The target was thioredoxin from the Terrabacteria group.

Target sequence: MINLTNENFNELISQGVVLVDFSASWCGPCRMLSPILEELSKDSTLKVIKVDVDLHNNLAQQYTIMSVPTLMLFKDGKTISQKSGFMSLEDLQSWIKSSI

Starting minibinder sequence: GPLDGLTPVERKLVILDAISDAIGNLLIFLQMVGKAIARIILRRLGASDEEIERVSQRIYDMYKDMRKRVQRFFDRLRDRVRRMQ

A model of the two together, with the target as the first chain:
């Protein structure tokens, strides 16, 4: 899993299937989601990026993030789906499969 | 319910976490609304793009600081509750 720091976000989402977790350190459900996303990221066909909205205000604004956690699914640089709130590993896998 | 089987301390911690998370998300929402309203007003007053961006950054910094203060306040409350055991 990539914790976004100085990487170019637009390049990271430009190819393939990318799951982005808009998160914050003060957010309890976000902390519960983090180990689930680490497990999900072991799937070599999926890139997982975590974006802290308090560090990346520009991205939170660009994607109109109104709450955390918000999960956003990209395919080849385009937003194809999003979900807000905590999700189990099984629900994440089902949601991703049904969206691509 | 979701509080069943918890000790009184555990119930208090779950409630504090829920309130803290709700306040954090409210502050995210208010930040986004505040920036949008400020942009509208400043454009009607003829502000430059640079002025609008400076105000938007100040609003963000203010709400980020508020979210940090809320987190510290609830961290202190949780620590106090844990010491009651």
């Amino acid at each position: 899993m990539i914790n976004l720091t100085n990487e170019n976000f637009n390049e990271l989402i430009s190819q393939g299937v990318v799951l982005v977790d808009f998160s914050a350190s003060w957010c309890g459900p976000c902390r519960m989601l983090s180990p689930i996303l680490e497990e999900l990221s072991k799937d070599s066909t999926l890139k997982v990026i975590k974006v802290d909205v308090d560090l990346h205000n520009n991205l939170a604004q660009q994607y109109t993030i109104m709450s955390v956690p918000t999960l956003m699914l990209f395919k080849d640089g385009k937003t194809i789906s999003q979900k807000s709130g905590f999700m189990s590993l099984e629900d994440l896998q089902s949601w991703i499969k049904s969206s691509i | 319910g979701p509080l069943d089987g918890l000790t009184p301390v555990e119930r208090k911690l779950v409630i504090l976490d829920a309130i803290s998370d709700a306040i954090g998300n409210l502050l995210i929402f208010l930040q986004m609304v505040g920036k949008a309203i400020a942009r509208i007003i400043l454009r009607r007053l003829g502000a430059s793009d640079e002025e609008i961006e400076r105000v938007s950054q100040r609003i963000y910094d203010m709400y980020k600081d508020m979210r940090k203060r809320v987190q510290r306040f609830f961290d202190r409350l949780r620590d106090r509750v844990r010491r009651m055991q």

All structures and effects on binding described here were computed rather than measured, and would need to be confirmed by experiment.

Trial 1 made the mutation N25H in helix 1 of the starting design, which served as the first template, and the modelled interaction got much weaker. Binder Asn25 had rested against target Ser67 and hydrogen-bonded to the backbone of Val68. Histidine kept both contacts and added packing against Trp26 and Val68, but binder Ile28 lost touch with target Val68, and binder Met32 with target Gln61. The larger ring may have fitted only by disturbing the rest of the helix.

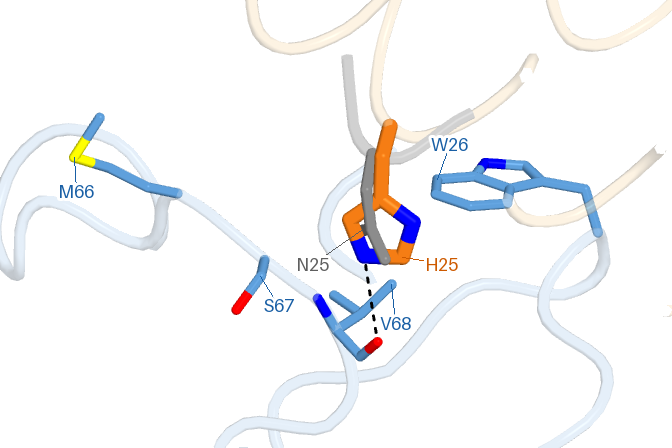
N25H is shown with the old side chain in gray, the new one in orange, and target Trp26, Met66, Ser67 and Val68 in blue. Here and below, any dashes link polar atoms that lie close in one sampled model; a bond that most other predictions lack is treated as absent in the text.

In trial 2, I28L left predicted binding about the same. Binder Ile28, on helix 1, had lain against target Trp26, Met66 and Val68, whereas leucine met Met66 and Ser67. Elsewhere, binder Asp21 and Asn25 picked up contacts with target Pro29 and Trp26 respectively, while binder Lys64 lost its hydrogen bond to the backbone of target Asp54. These changes apparently cancelled out, and the template kept isoleucine.

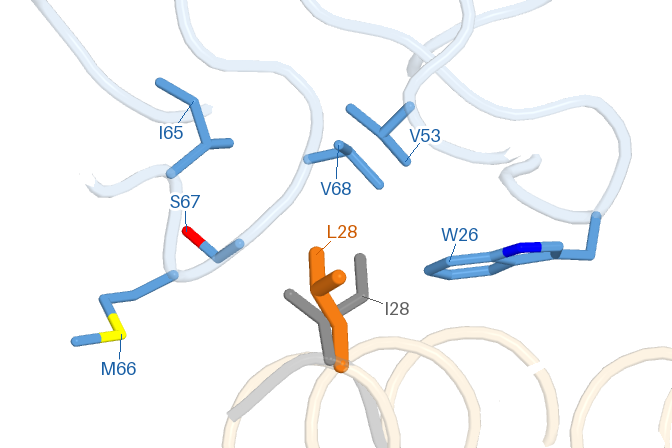
I28L is shown among target Trp26, Met66, Ser67 and Val68.

Trial 3, A36L in helix 1, was expected to make little difference to affinity. Neither alanine nor leucine made a lasting contact with the target, so the added hydrophobic bulk seemed to find no partner. Binder Gln31 lost its hydrogen bond to target Asn57 at no evident cost. The mutation was not kept.

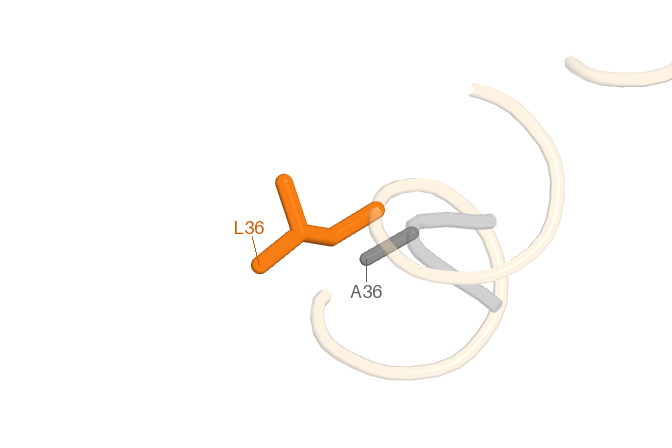
A36L is shown with no target residue near enough to draw.

Trial 4 introduced N25R and gave a large predicted loss. The binder could not be placed on the target with confidence, leaving the arginine's contacts unknown. A long, charged side chain plausibly could not be accommodated where asparagine had approached the backbone of target Val68. The template stayed as it was.

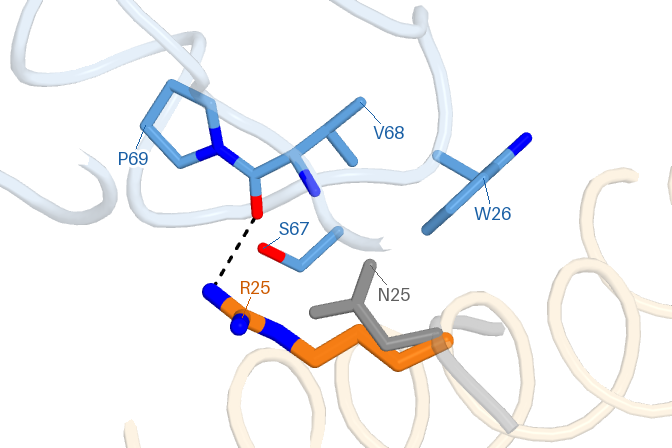
N25R is shown near target Trp26, Ser67, Val68 and Pro69.

With N25G in trial 5, the design was expected to be a far weaker binder and was set aside. No reliable arrangement of the complex emerged. Glycine has no side chain to bond with target Val68 or lean on Ser67, and it tends to destabilize helices. The result suggested that excess bulk was not the only way to upset this position.

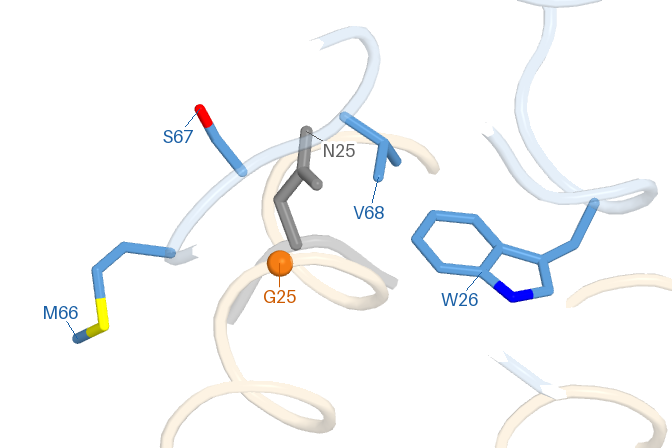
N25G is shown beside target Trp26, Met66, Ser67 and Val68.

N25F, in trial 6, was predicted to diminish binding sharply. The binder's position was too uncertain for contacts to be assigned. Phenylalanine is both bulky and unable to form a side-chain hydrogen bond, and either property could have made it a poor partner for the exposed backbone of target Val68. Asn25 stayed in the template.

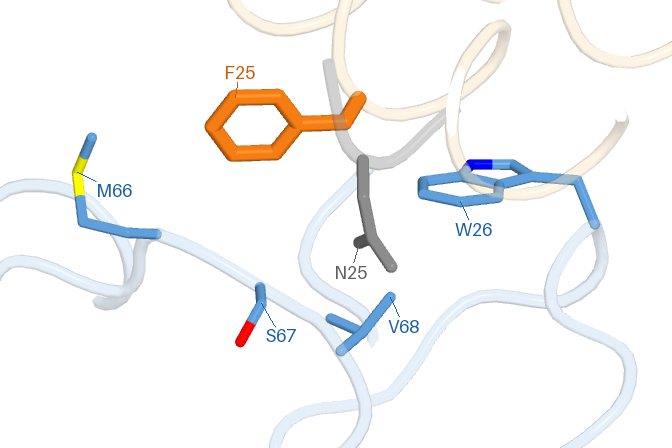
N25F is shown with target Trp26, Met66, Ser67 and Val68.

Trial 7 tested N25M, and the modelled interaction became far weaker. Here too there was no trustworthy bound structure, and the mutation was discarded. Since even flexible methionine could not stand in for asparagine, the site appeared to need a compact polar group at the right distance from the target backbone.

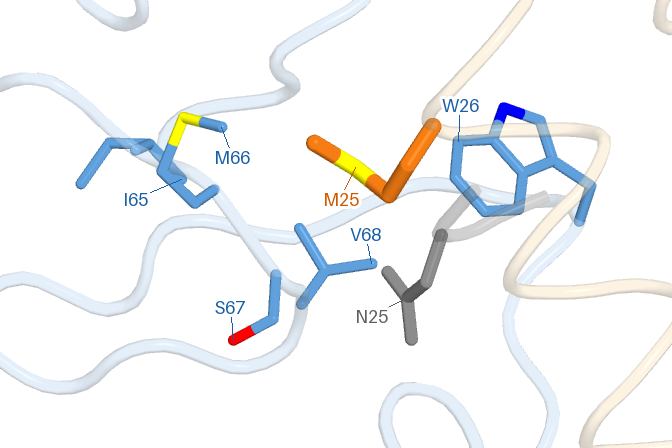
N25M is shown alongside target Trp26, Met66, Ser67 and Val68.

Trial 8 made Y63F in helix 2, with no appreciable predicted gain or loss. Binder Tyr63 had no persistent contact with the target, and neither did phenylalanine. The hydroxyl group therefore seemed to matter little to the interface, and the template was unchanged.

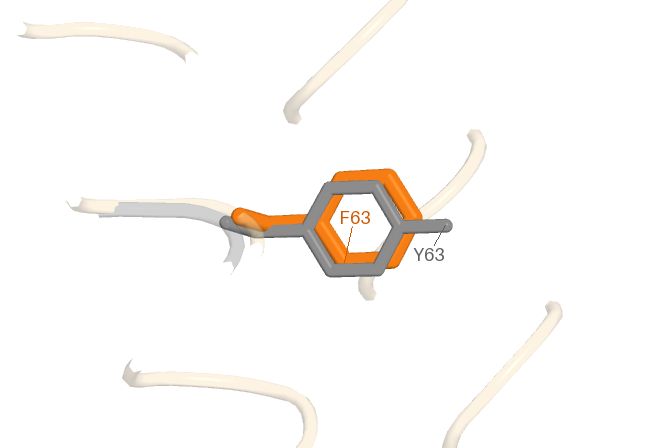
Y63F is shown without target residues, as none lay close enough.

In trial 9, K35E on helix 1 was predicted to boost binding. Binder Lys35 had hydrogen-bonded to target Asn57 and Gln61 and also packed against Gln61. Glutamate bonded to the same residues, without the packing. The amide side chains of asparagine and glutamine can both donate and accept hydrogen bonds, so they can pair with either charge. The contacts alone did not explain the preference for glutamate. This design became the template.

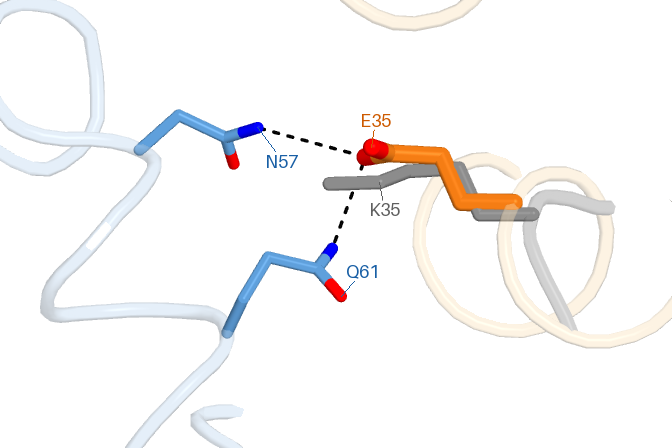
K35E is shown next to target Asn57 and Gln61.

Trial 10 added M32F to the new template and produced a predicted loss. In that template, binder Met32 reached from helix 1 to target Gln61, Thr64 and Met66. Phenylalanine held on to Thr64 and Met66 but gave up Gln61. A rigid ring probably followed this surface less well than a flexible chain, and methionine was retained.

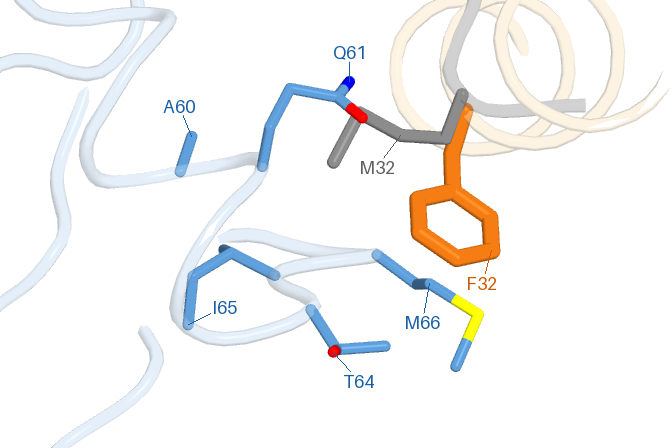
M32F is shown among target Ala60, Gln61, Thr64, Ile65 and Met66.

G24N, the mutation in trial 11, was expected to reduce affinity greatly. Binder Gly24, on helix 1, had only grazed target Trp26, while asparagine packed against it. The added contact did not itself account for the loss. One possibility was that the absence of a side chain had let the helix sit close to the broad tryptophan ring, and that asparagine crowded it. The template kept glycine.

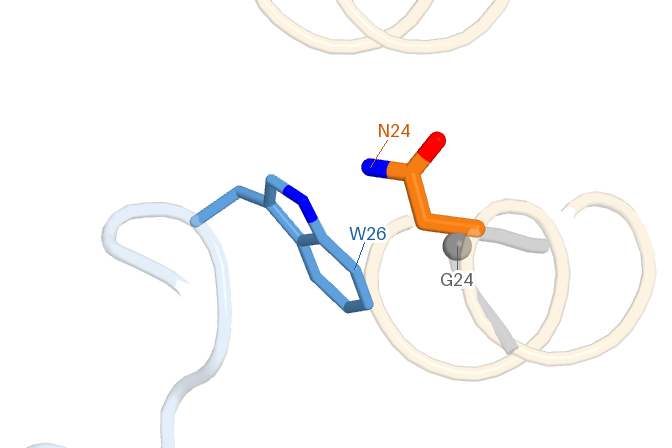
G24N is shown beside target Trp26.

Trial 12 tried D21F in helix 1, and the modelled interaction stayed about as strong. Binder Asp21 had hydrogen-bonded to the backbone of target Gly28 and touched Pro29. Phenylalanine gave up the bond and lay against Cys27 and Pro29, while binder Asn25 gained contact with target Trp26. Nonpolar packing seemed to be a roughly even trade for the polar bond, and the mutation was not carried forward.

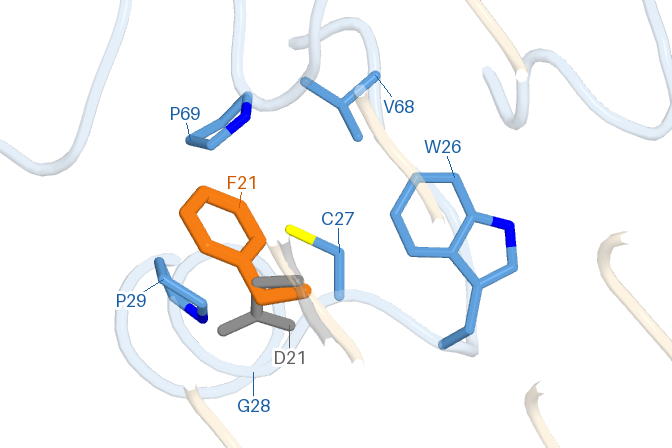
D21F is shown near target Trp26, Cys27, Gly28 and Pro29.

The M32L design of trial 13 was expected to be a weaker binder. Of methionine's target partners, Gln61, Thor64 and Met66, leucine kept only Met66, and binder Glu35 also lost its hydrogen bond to target Asn57. Leucine is hydrophobic but shorter and branched. Like phenylalanine it missed Gln61, which suggested that reach and shape counted for more here than hydrophobicity alone. Met32 remained.

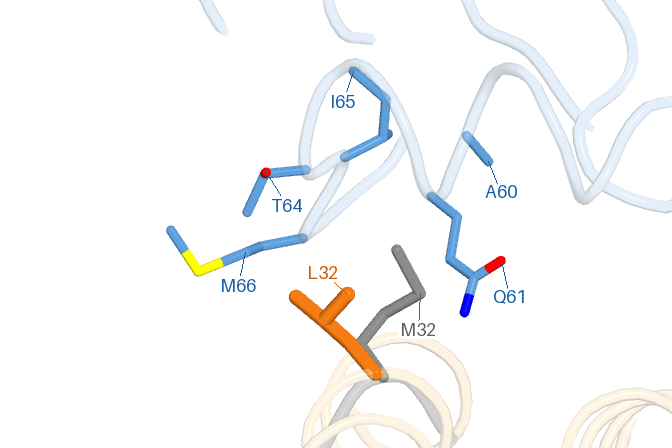
M32L is shown with target Gln61, Thor64, Ile65 and Met66.

Trial 14 introduced A36R, and the modelled interaction got stronger. Where binder Ala36 had made no stable contact, arginine formed hydrogen bonds with target Thr64 and the backbone of Gln61. Leucine had changed little at this position, so the benefit likely came from a side chain long enough to cross the gap and able to donate hydrogen bonds at its tip. A36R joined K35E in the template.

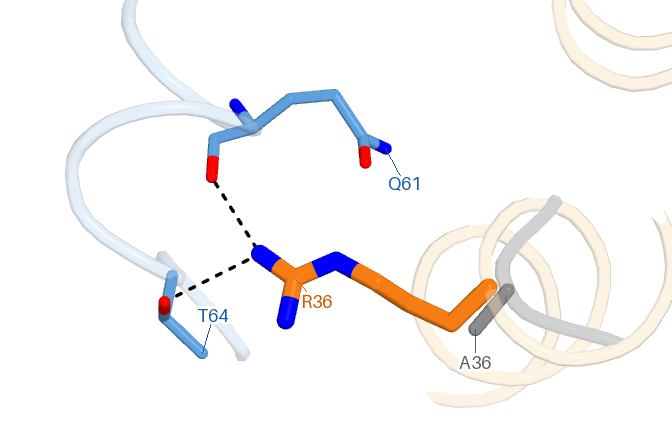
A36R is shown alongside target Gln61 and Thr64.

In trial 15, Y60F on helix 2 was expected to enhance affinity. Binder Tyr60 had hydrogen-bonded to the backbone of target Asp54 and rested on Asn57. Phenylalanine lost the bond and packed against both residues. A hydroxyl must shed water to enter an interface, and this one may not have repaid that cost, or the ring may have settled better without it. Y60F was added to the template.

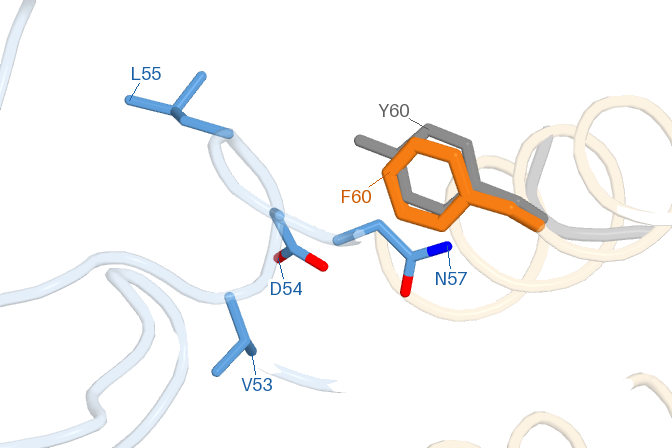
Y60F is shown next to target Val53, Asp54, Leu55 and Asn57.

Trial 16, M32Q, left expected affinity essentially unchanged. In place of methionine's packing against target Gln61, Thor64 and Met66, glutamine hydrogen-bonded to Gln61 and lay against Ile65 and Met66, while binder Arg36 gained packing with target Thr64. Glutamine resembles methionine in length and flexibility, and unlike leucine and phenylalanine it stayed in touch with Gln61, which may explain why it was tolerated. The template kept methionine.

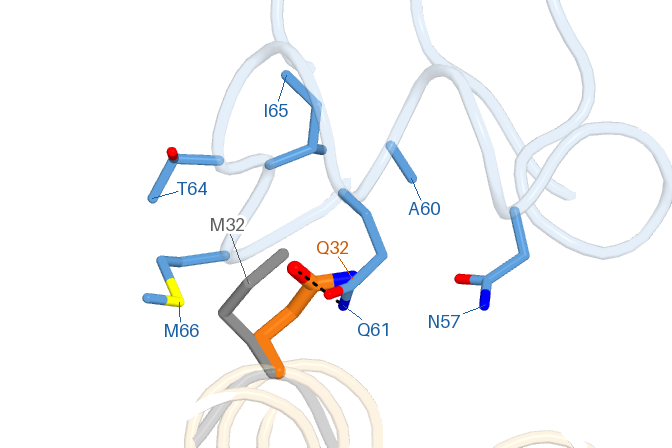
M32Q is shown among target Gln61, Thor64, Ile65 and Met66.

F29L, in trial 17, was predicted neither to boost nor to diminish binding appreciably. Leucine sat against target Met66 as binder Phe29 had on helix 1, although binder Met32 lost its own contact with Met66. An aliphatic side chain apparently served about as well as an aromatic one here. The mutation was not adopted.

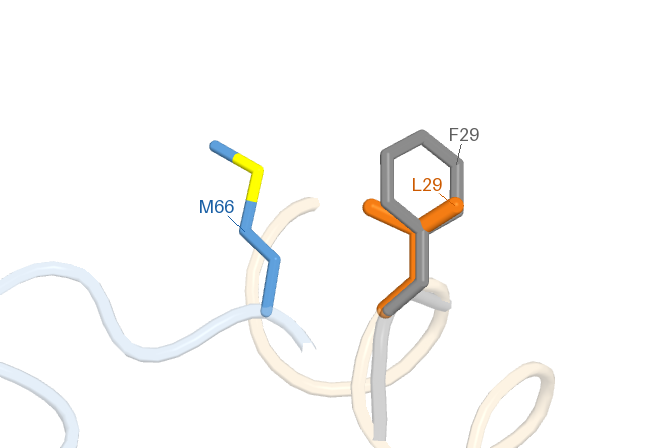
F29L is shown beside target Met66.

Trial 18 made F60N, and the modelled interaction weakened. Binder Phe60 had packed against target Asp54 and Asn57. Asparagine kept Asn57, lost Asp54 and formed a hydrogen bond to Gln61. Binder Ile28 gained contact with target Val68, but binder Glu35 lost its hydrogen bonds to both target Asn57 and Gln61. The small amide may have covered less surface than the ring while competing for Glu35's partners. Phe60 was retained.

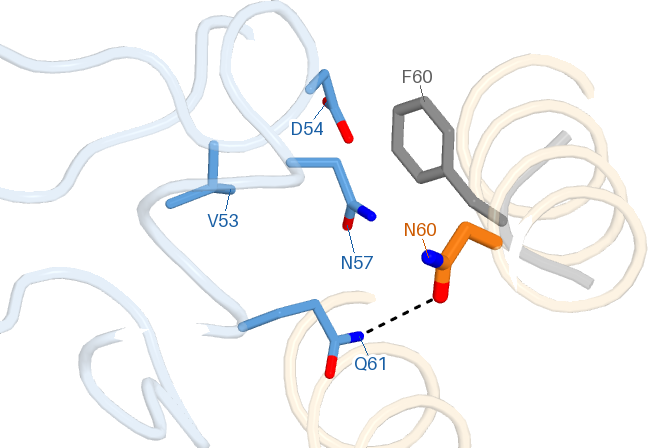
F60N is shown near target Val53, Asp54, Asn57 and Gln61.

The best design overall was the template from trial 15, carrying K35E, A36R and Y60F. It was expected to be a much stronger binder than the starting design, and its interface was predicted with confidence.

Final sequence: GPLDGLTPVERKLVILDAISDAIGNLLIFLQMVGERIARIILRRLGASDEEIERVSQRIFDMYKDMRKRVQRFFDRLRDRVRRMQ

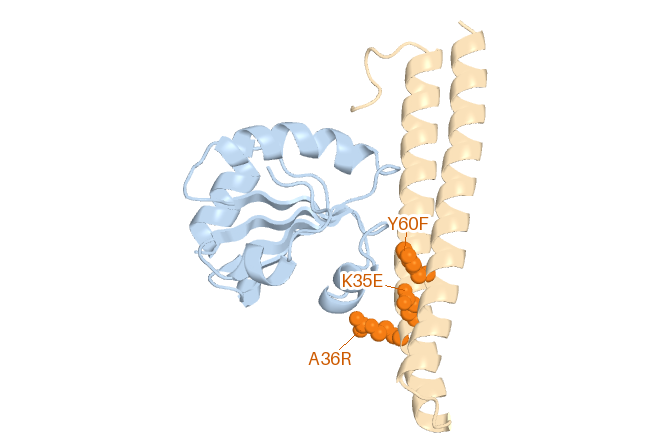
The whole final complex is shown with the target in pale blue, the binder in pale orange, and the side chains introduced by K35E, A36R and Y60F as orange spheres.

Against this thioredoxin, the predictions favored a helix lying close to target Trp26 and the loop from Met66 to Val68. The most sensitive binder positions tested were Asn25, whose compact amide bonded to the Val68 backbone, and Gly24, which probably left room for Trp26. Binder Ile28 and Phe29 supplied hydrophobic cover for target Met66, and leucine did about as well at either position. Binder position 21 accepted either aspartate bonding to the target Gly28 backbone or phenylalanine packing against Cys27 and Pro29.

Around target Asn57, Gln61 and Thr64, the predictions favored a long, flexible methionine or glutamine at binder position 32, glutamate at 35 and arginine at 36. On helix 2 they preferred phenylalanine at 60, against target Asp54 and Asn57. The remaining contacts were never tested by mutation: binder Gln31 bonded to target Asn57, binder Lys64 and Arg67 held target Asp54 through a backbone hydrogen bond and a salt bridge respectively, and binder Arg67 and Gln71 rested on target Trp26. The changes to avoid, by these predictions, were replacing Asn25, adding bulk such as asparagine at 24, placing leucine or phenylalanine at 32, and trading the ring at 60 for a small polar side chain.